The binder covers an acidic stretch of strands and loops on the TRAM domain of RimO, the ribosomal protein uS12 methylthiotransferase of Vibrio cholerae. Exposed aromatic side chains lie among the carboxylates of this surface.

Target sequence: QKRIGSTMQVLIDEVDEEGAIGRTYADAPEIDGLVYLNGETNLKPGELVNVVIEHADEYDLWGSILH

The binder is an antibody Fv, starting from: VH: QVQLVQSGAEVKKPGASVKVSCKASGYTFTNYYINWMRQAPGQGLEWMGWISLKTGKTTYADKFQGRVTFTLDTSISTAYMELSRLRSDDTAVYYCARMVNPARGELDYWGQGTLVTVSS VL: DVVMTQSPLSLPVTLGQPASISCRSSQSLLNSYGQSLLHWYLQKPGQSPQLLIYLASRRFSGVPDRFSGSGSGTDFTLKISRVEAEDVGVYYCMQSIDGPLTFGQGTKLEIK

In silico complex, binder last:
């Protein structure tokens, strides 16, 4: 997917022992997919973080936090 | 593309251990999970557990707790499953499979399987 | 453990006809996002399982559109609109809402 390697702002919805789940934070509300942040257990719901996208499918994205 | 290649078939005696490897081809070894399943001859699929490729954290099904160990060698993109104190009813084809995230849980790519035969 | 029950366990089908496989879970598979964590796999003779459908209704990459999944919560259906010879094998549903991950017993699809 063209989005791999991109940096996006992600609003964190949930965090558990396996990682975090969020959504892209943008002016385009029709972007509905989830962003999975495996292993990111130190985030809080409501945080806005910058994420580098590492994997994508037709619906969702996966990435890692940019510091 | 993602490919999981497992080690070859093994014949073992009761009481021994077996270690099956699962080598990922490509460069996407991090930030995923490797799940292990088995399938006894003519039977269905049974989940054994997973290992996080990012953190190394393992989760084992209760049935296998104490007998199975999952490990990684990230330098060669390989996951391992070791099952000890083998019994004849451990005879099965053992599979590794990739999981992108436990919050979804689908197993998108599977290894070809490794037959382990346990006979006296 | 979540118990997954498939029916039928044996499914002989005439080539070109539709097929339908049911999967029922002992508890809801819905997560907080409204997704049903139910996945379908096909194991063709002599092969490892391959993913067909994930999250109840999403077709995996490369899966023909004659395969469709439906259902939510506890009752799920896999449909093949027109069975082809390559569809022969054992179909499994799997839940991922709660550990341990569990599979249905399998449905063996055969051409009669």

All structures here are computed, and each effect reflects a model's assessment of the interface rather than a measurement. Numbering is sequential along each chain. Binder residues are marked VH or VL, and unmarked residues belong to the target. Each design modifies the baseline, the best design so far.

## Design 1

The changes are N to T at VH position 101, in CDR-H3, and Y to F at VL position 33, in CDR-L1. The asparagine rests against Y36 and hydrogen-bonds to N38; the tyrosine hydrogen-bonds to E14 and touches I21 and L34.

This variant is predicted to bind the target far better and becomes the baseline. Threonine keeps the N38 bond and reaches W62, while phenylalanine loses the E14 bond but adds contact with D13. The extra packing may explain the gain, though neither change is tested alone.

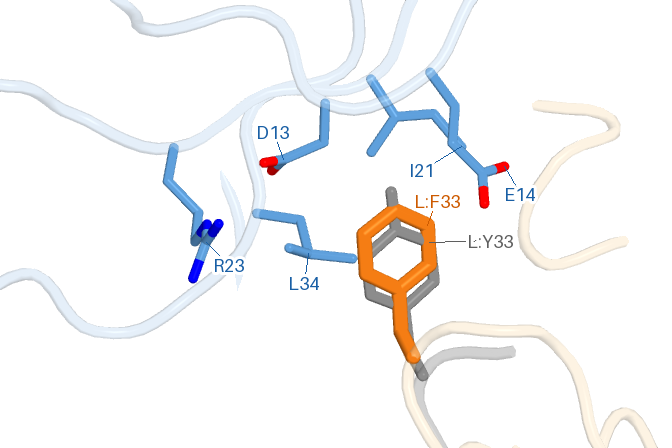
Y (gray) to F (orange) at VL position 33, with target D13, E14, I21 and L34 in blue. The close-ups each come from a single predicted structure, whose polar contacts are dashed; the text counts only contacts that most of the models share.

## Design 2

K to R at VH position 57, in CDR-H2, accompanies R to K at VH position 104, in CDR-H3. The original lysine pairs with E18; the original arginine lies against Y36 and W62 and salt-bridges D57 and D60.

The modelled complex seems much more loosely bound. VH R57 adds a bridge to E17, and VH K104 keeps both bridges but loses W62. Charge alone probably cannot replace arginine's flat guanidinium group beside those rings.

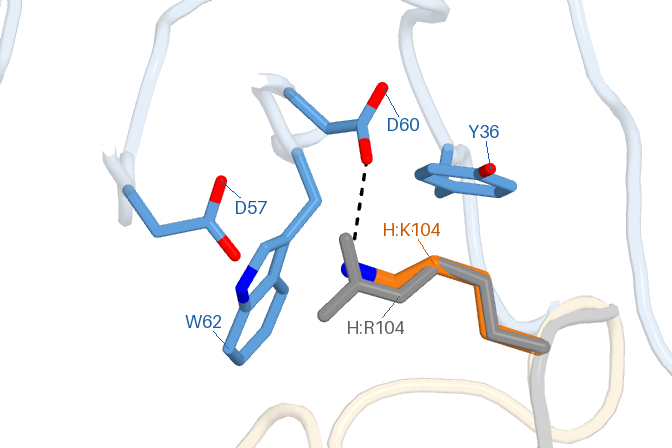
R to K at VH position 104, with target Y36, D57, D60 and W62.

## Design 3

This design changes N to F at VH position 31, in CDR-H1, and S to V at VL position 32. The old side chains hydrogen-bond to E54 and E14, respectively.

Calculations indicate that the pair disfavors complex formation. Phenylalanine leans on H55 and valine on E14, with both bonds gone. Leaving carboxylates beside nonpolar groups is a plausible cost.

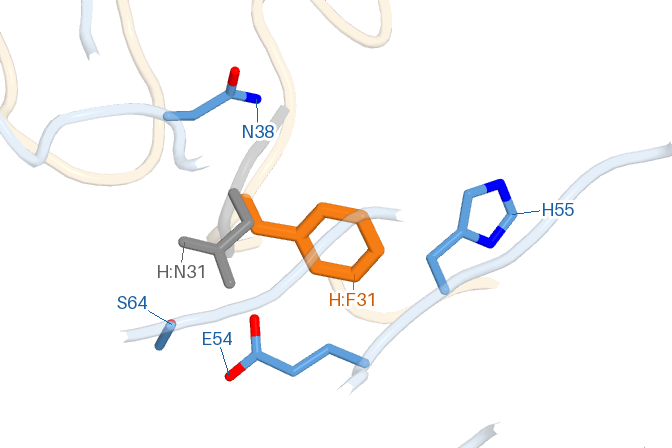
N to F at VH position 31, with target N38, E54 and H55.

## Design 4

In VH, Y to N at position 33 joins T to S at position 101. The tyrosine touches N38 and hydrogen-bonds to E18's side chain and backbone; the threonine contacts Y36, W62 and N38.

For this variant, predicted binding deteriorates sharply. Asparagine hardly reaches E18, and serine keeps its packing but drops the N38 bond. Losing the tyrosine's hold on E18 probably contributes.

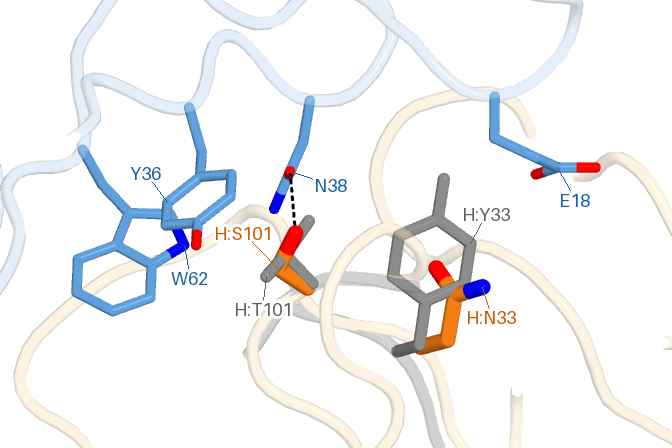
Y to N at VH position 33 and T to S at 101, with target E18, Y36, N38 and W62.

## Design 5

Here T to S at VH position 101 comes with Y to Q at VH position 32. The threonine sits against Y36, W62 and N38, while the tyrosine only grazes H55.

According to the structural model, these changes decrease binding. Serine retains the threonine's contacts, and glutamine brushes N38. The contacts do not explain the decline.

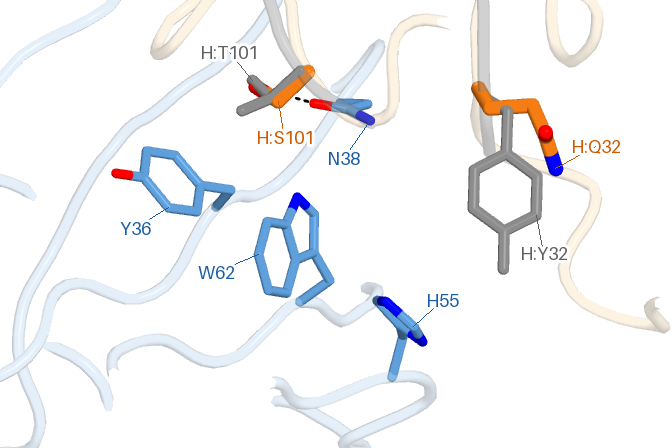
Y to Q at VH position 32 and T to S at 101, with target Y36, N38, H55 and W62.

## Design 6

The same VH residues change differently: Y to F at position 32, near H55, and T to E at position 101, against Y36, W62 and N38.

Once both are in the sequence, affinity is expected to be about unchanged, and the baseline stays. Glutamate adds a hydrogen bond to W62, while phenylalanine makes no lasting contact. VH N31 loses its bonds to N38 and E54, so gains and losses may cancel.

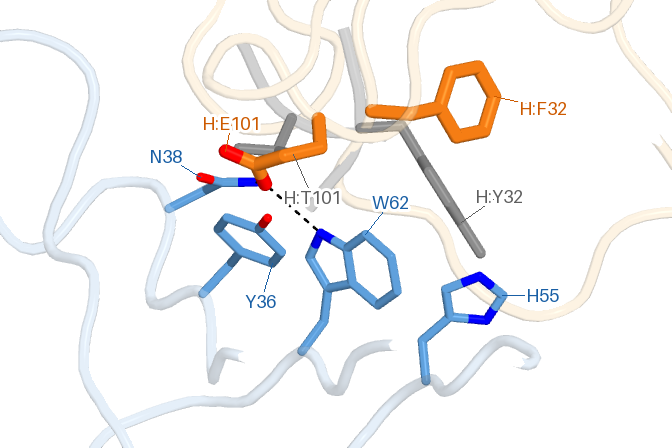
Y to F at VH position 32 and T to E at 101, with target Y36, N38, H55 and W62.

## Design 7

VH takes N to T at position 31 and Y to V at position 33. The old side chains hydrogen-bond to E54 and E18, respectively.

The prediction is that this variant binds worse. Threonine preserves a backbone bond to N38 but loses E54, and valine makes no stable contact. Both seem too short to reach the acids.

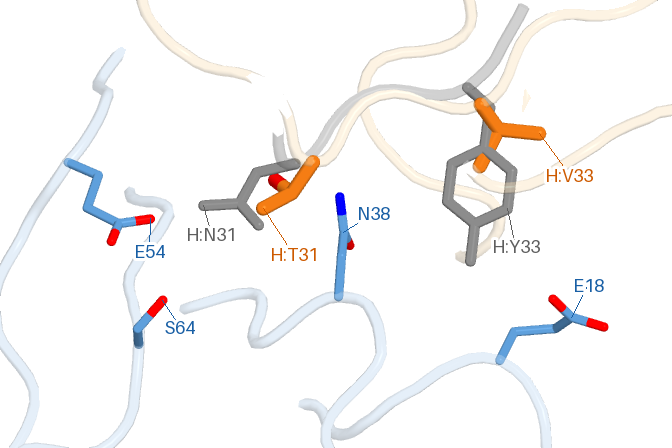
N to T at VH position 31 and Y to V at 33, with target E18, N38 and E54.

## Design 8

Y to R at VH position 32 is paired with F to L at VL position 33. The tyrosine skims H55, and the phenylalanine covers D13, E14, I21 and L34.

With these changes, the computed complex seems far more loosely bound. The model cannot place the binder reliably, so new contacts are unknown. The loss of either ring could matter.

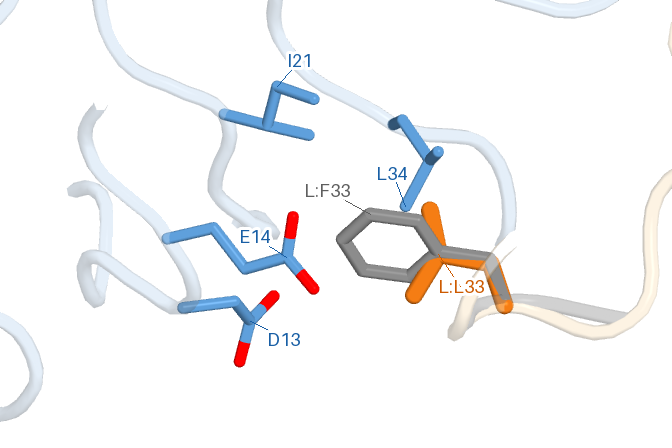
F to L at VL position 33, laid onto the baseline's pose, with target D13, E14, I21 and L34.

## Design 9

The changes are Y to F at VH position 32 and G to K at VL position 99, in CDR-L3. The tyrosine lightly touches H55; the glycine has no consistent partner.

Calculations indicate that this combination favors complex formation, and it becomes the baseline. Phenylalanine settles against H55, and lysine forms a salt bridge with E17. Engaging another acid plausibly helps, though the ring's packing may share the credit.

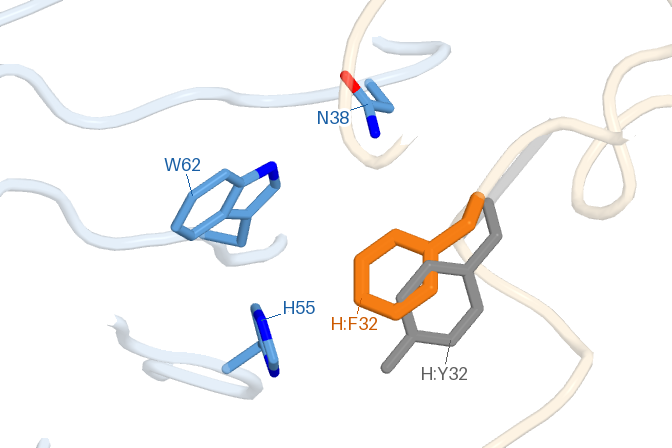
Y to F at VH position 32, with target N38, H55 and W62.

## Design 10

In VH, W to S at position 50, in CDR-H2, accompanies P to L at position 102, in CDR-H3. Both original residues press against E18.

Modelled binding deteriorates greatly. Leucine still touches E18 and VL K99 gains a bridge to it, but serine falls short and VH Y33 loses its E18 contacts. The side chains enclosing this acid appear to depend on one another.

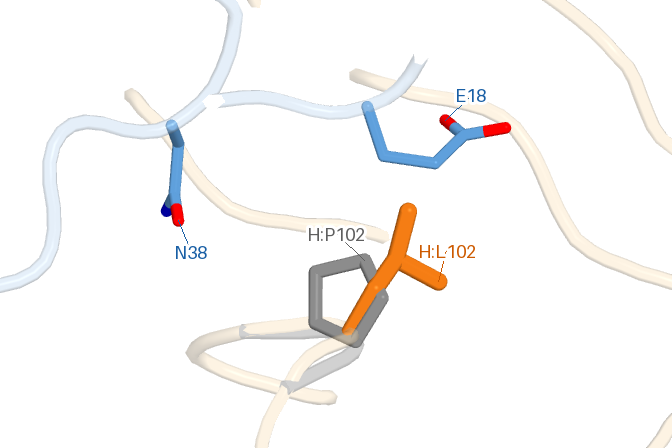
P to L at VH position 102, with target E18 and N38.

## Design 11

VH receives Y to R at position 33 and R to K at position 104. The tyrosine holds E18, and the original arginine spans Y36, W62, D57 and D60.

According to the model, binding decreases steeply. No trustworthy pose emerges to explain this, although earlier designs altering either residue also fare poorly.

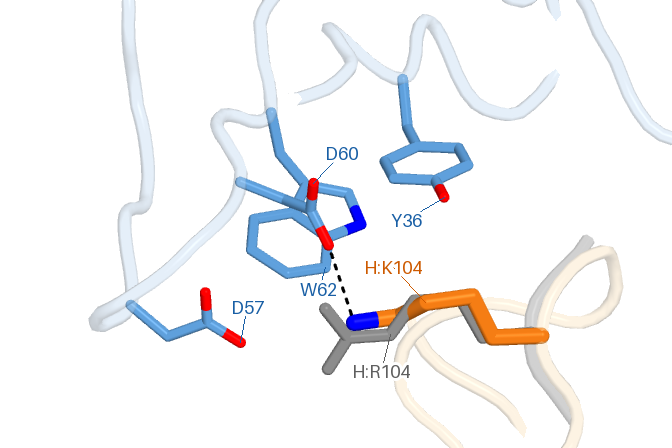
R to K at VH position 104, with target Y36, D57, D60 and W62.

## Design 12

Both changes lie in CDR-H2: K to F at VH position 57 and T to A at VH position 59. The lysine salt-bridges E18, which the threonine just brushes.

With both in place, predicted affinity is lower. Neither replacement holds the target, and VH F32 leaves H55 as VH F29 gains contacts nearby. The missing charge pair is a likely cause.

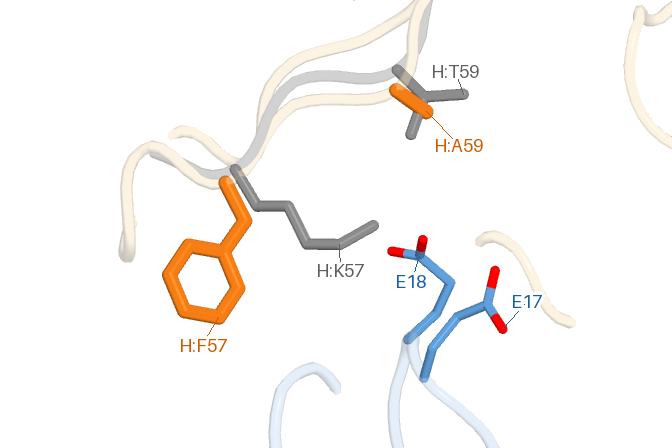
K to F at VH position 57 and T to A at 59, with target E17 and E18.

## Design 13

V to L at VH position 100, in CDR-H3, comes with F to Y at VL position 33. The valine touches W62 and bonds through its backbone to N38 and W62; the phenylalanine covers D13, E14, I21 and L34.

This variant is predicted to bind better and becomes the baseline. Those contacts persist, while leucine extends to H55 and tyrosine hydrogen-bonds to D13. Either addition could help, so design 1 is no proof that VL position 33 prefers phenylalanine.

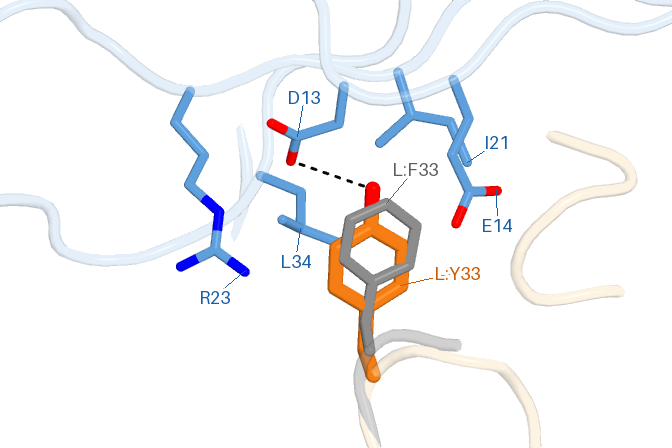
F to Y at VL position 33, with target D13, E14, I21 and L34.

## Design 14

N to D at VH position 31 joins Y to R at VL position 54, in the framework. The asparagine hydrogen-bonds to E54, and the tyrosine rests on Y59.

The modelled complex seems more loosely bound. Aspartate puts a negative charge beside E54, while arginine trades Y59 for bridges to D57 and E58. Bridges from VH K54 to E40 and VL R58 to D60 disappear. Repulsion and lost contacts probably outweigh the new pairs.

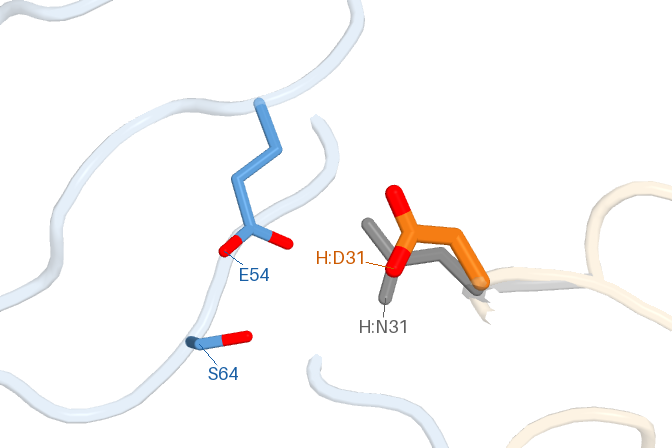
N to D at VH position 31, with target E54 and S64.

## Design 15

VH takes T to S at position 101 and P to T at position 102. The original threonine contacts Y36, W62 and N38; the proline touches E18.

Calculations indicate a roughly neutral effect on complex formation, and the baseline stays. Serine keeps only Y36, while the new threonine still meets E18. Why the lost contacts cost so little is unclear.

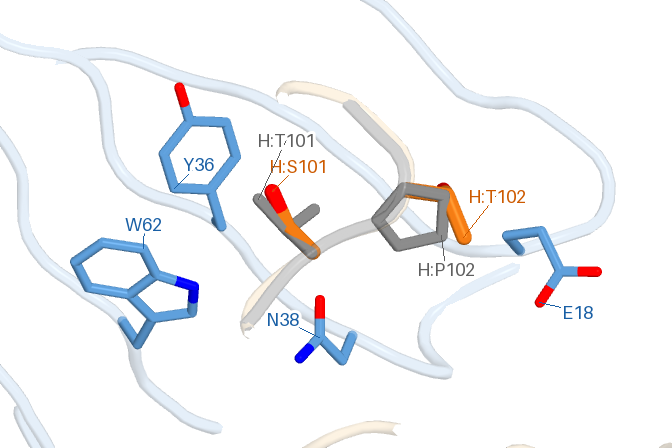
T to S at VH position 101 and P to T at 102, with target E18, Y36, N38 and W62.

## Design 16

In VH, N to I at position 31 accompanies P to V at position 102. The asparagine bonds to E54 and N38, and the proline lies against E18.

Predicted binding persists about unchanged, so neither change is kept. Isoleucine retains the backbone bond to N38 and leans on E54, perhaps offsetting the lost hydrogen bond. Valine takes over the E18 contact.

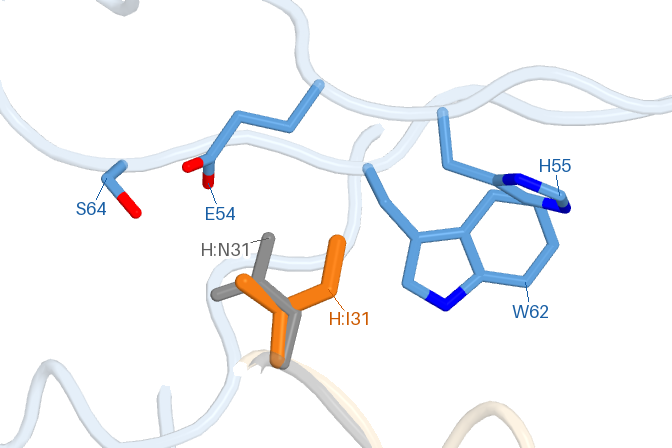
N to I at VH position 31, with target E54, H55, W62 and S64.

## What the predictions favor

Design 13 is the best overall, with a confidently modelled interface and far better predicted binding than the start. It differs by VH F32, VH L100, VH T101 and VL K99.

Its sequence: VH: QVQLVQSGAEVKKPGASVKVSCKASGYTFTNFYINWMRQAPGQGLEWMGWISLKTGKTTYADKFQGRVTFTLDTSISTAYMELSRLRSDDTAVYYCARMLTPARGELDYWGQGTLVTVSS VL: DVVMTQSPLSLPVTLGQPASISCRSSQSLLNSYGQSLLHWYLQKPGQSPQLLIYLASRRFSGVPDRFSGSGSGTDFTLKISRVEAEDVGVYYCMQSIDKPLTFGQGTKLEIK

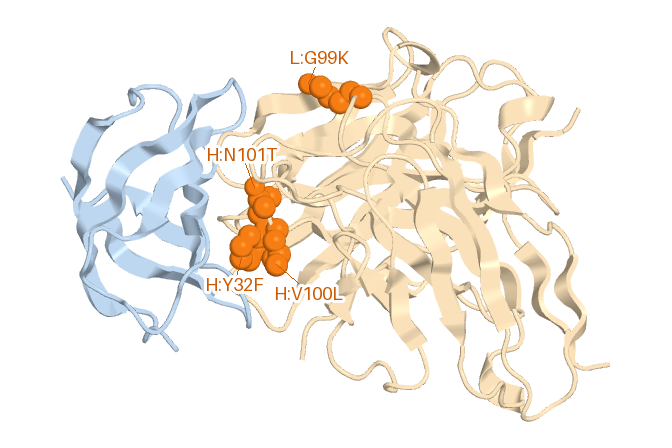
The final complex, target pale blue and binder pale orange, with side chains that differ from the start as orange spheres.

Because changes come in pairs, individual preferences are inferences. The predictions favor covering Y36, H55 and W62 with phenylalanine at VH 32, leucine at VH 100, threonine at VH 101 and arginine at VH 104, which also pairs with D57 and D60. An aromatic ring at VL 33 suits I21 and L34.

The surrounding acids favor hydrogen-bond donors and positive charges: VH Y33 and VH K57 at E18, supported by VH W50, and VL K99 at E17. VH 101 tolerates some variation, and VH 102 accepts compact side chains.

The predictions argue against shrinking the interface aromatics, substituting lysine at VH 104, removing the charge at VH 57, or placing an acid at VH 31 beside E54.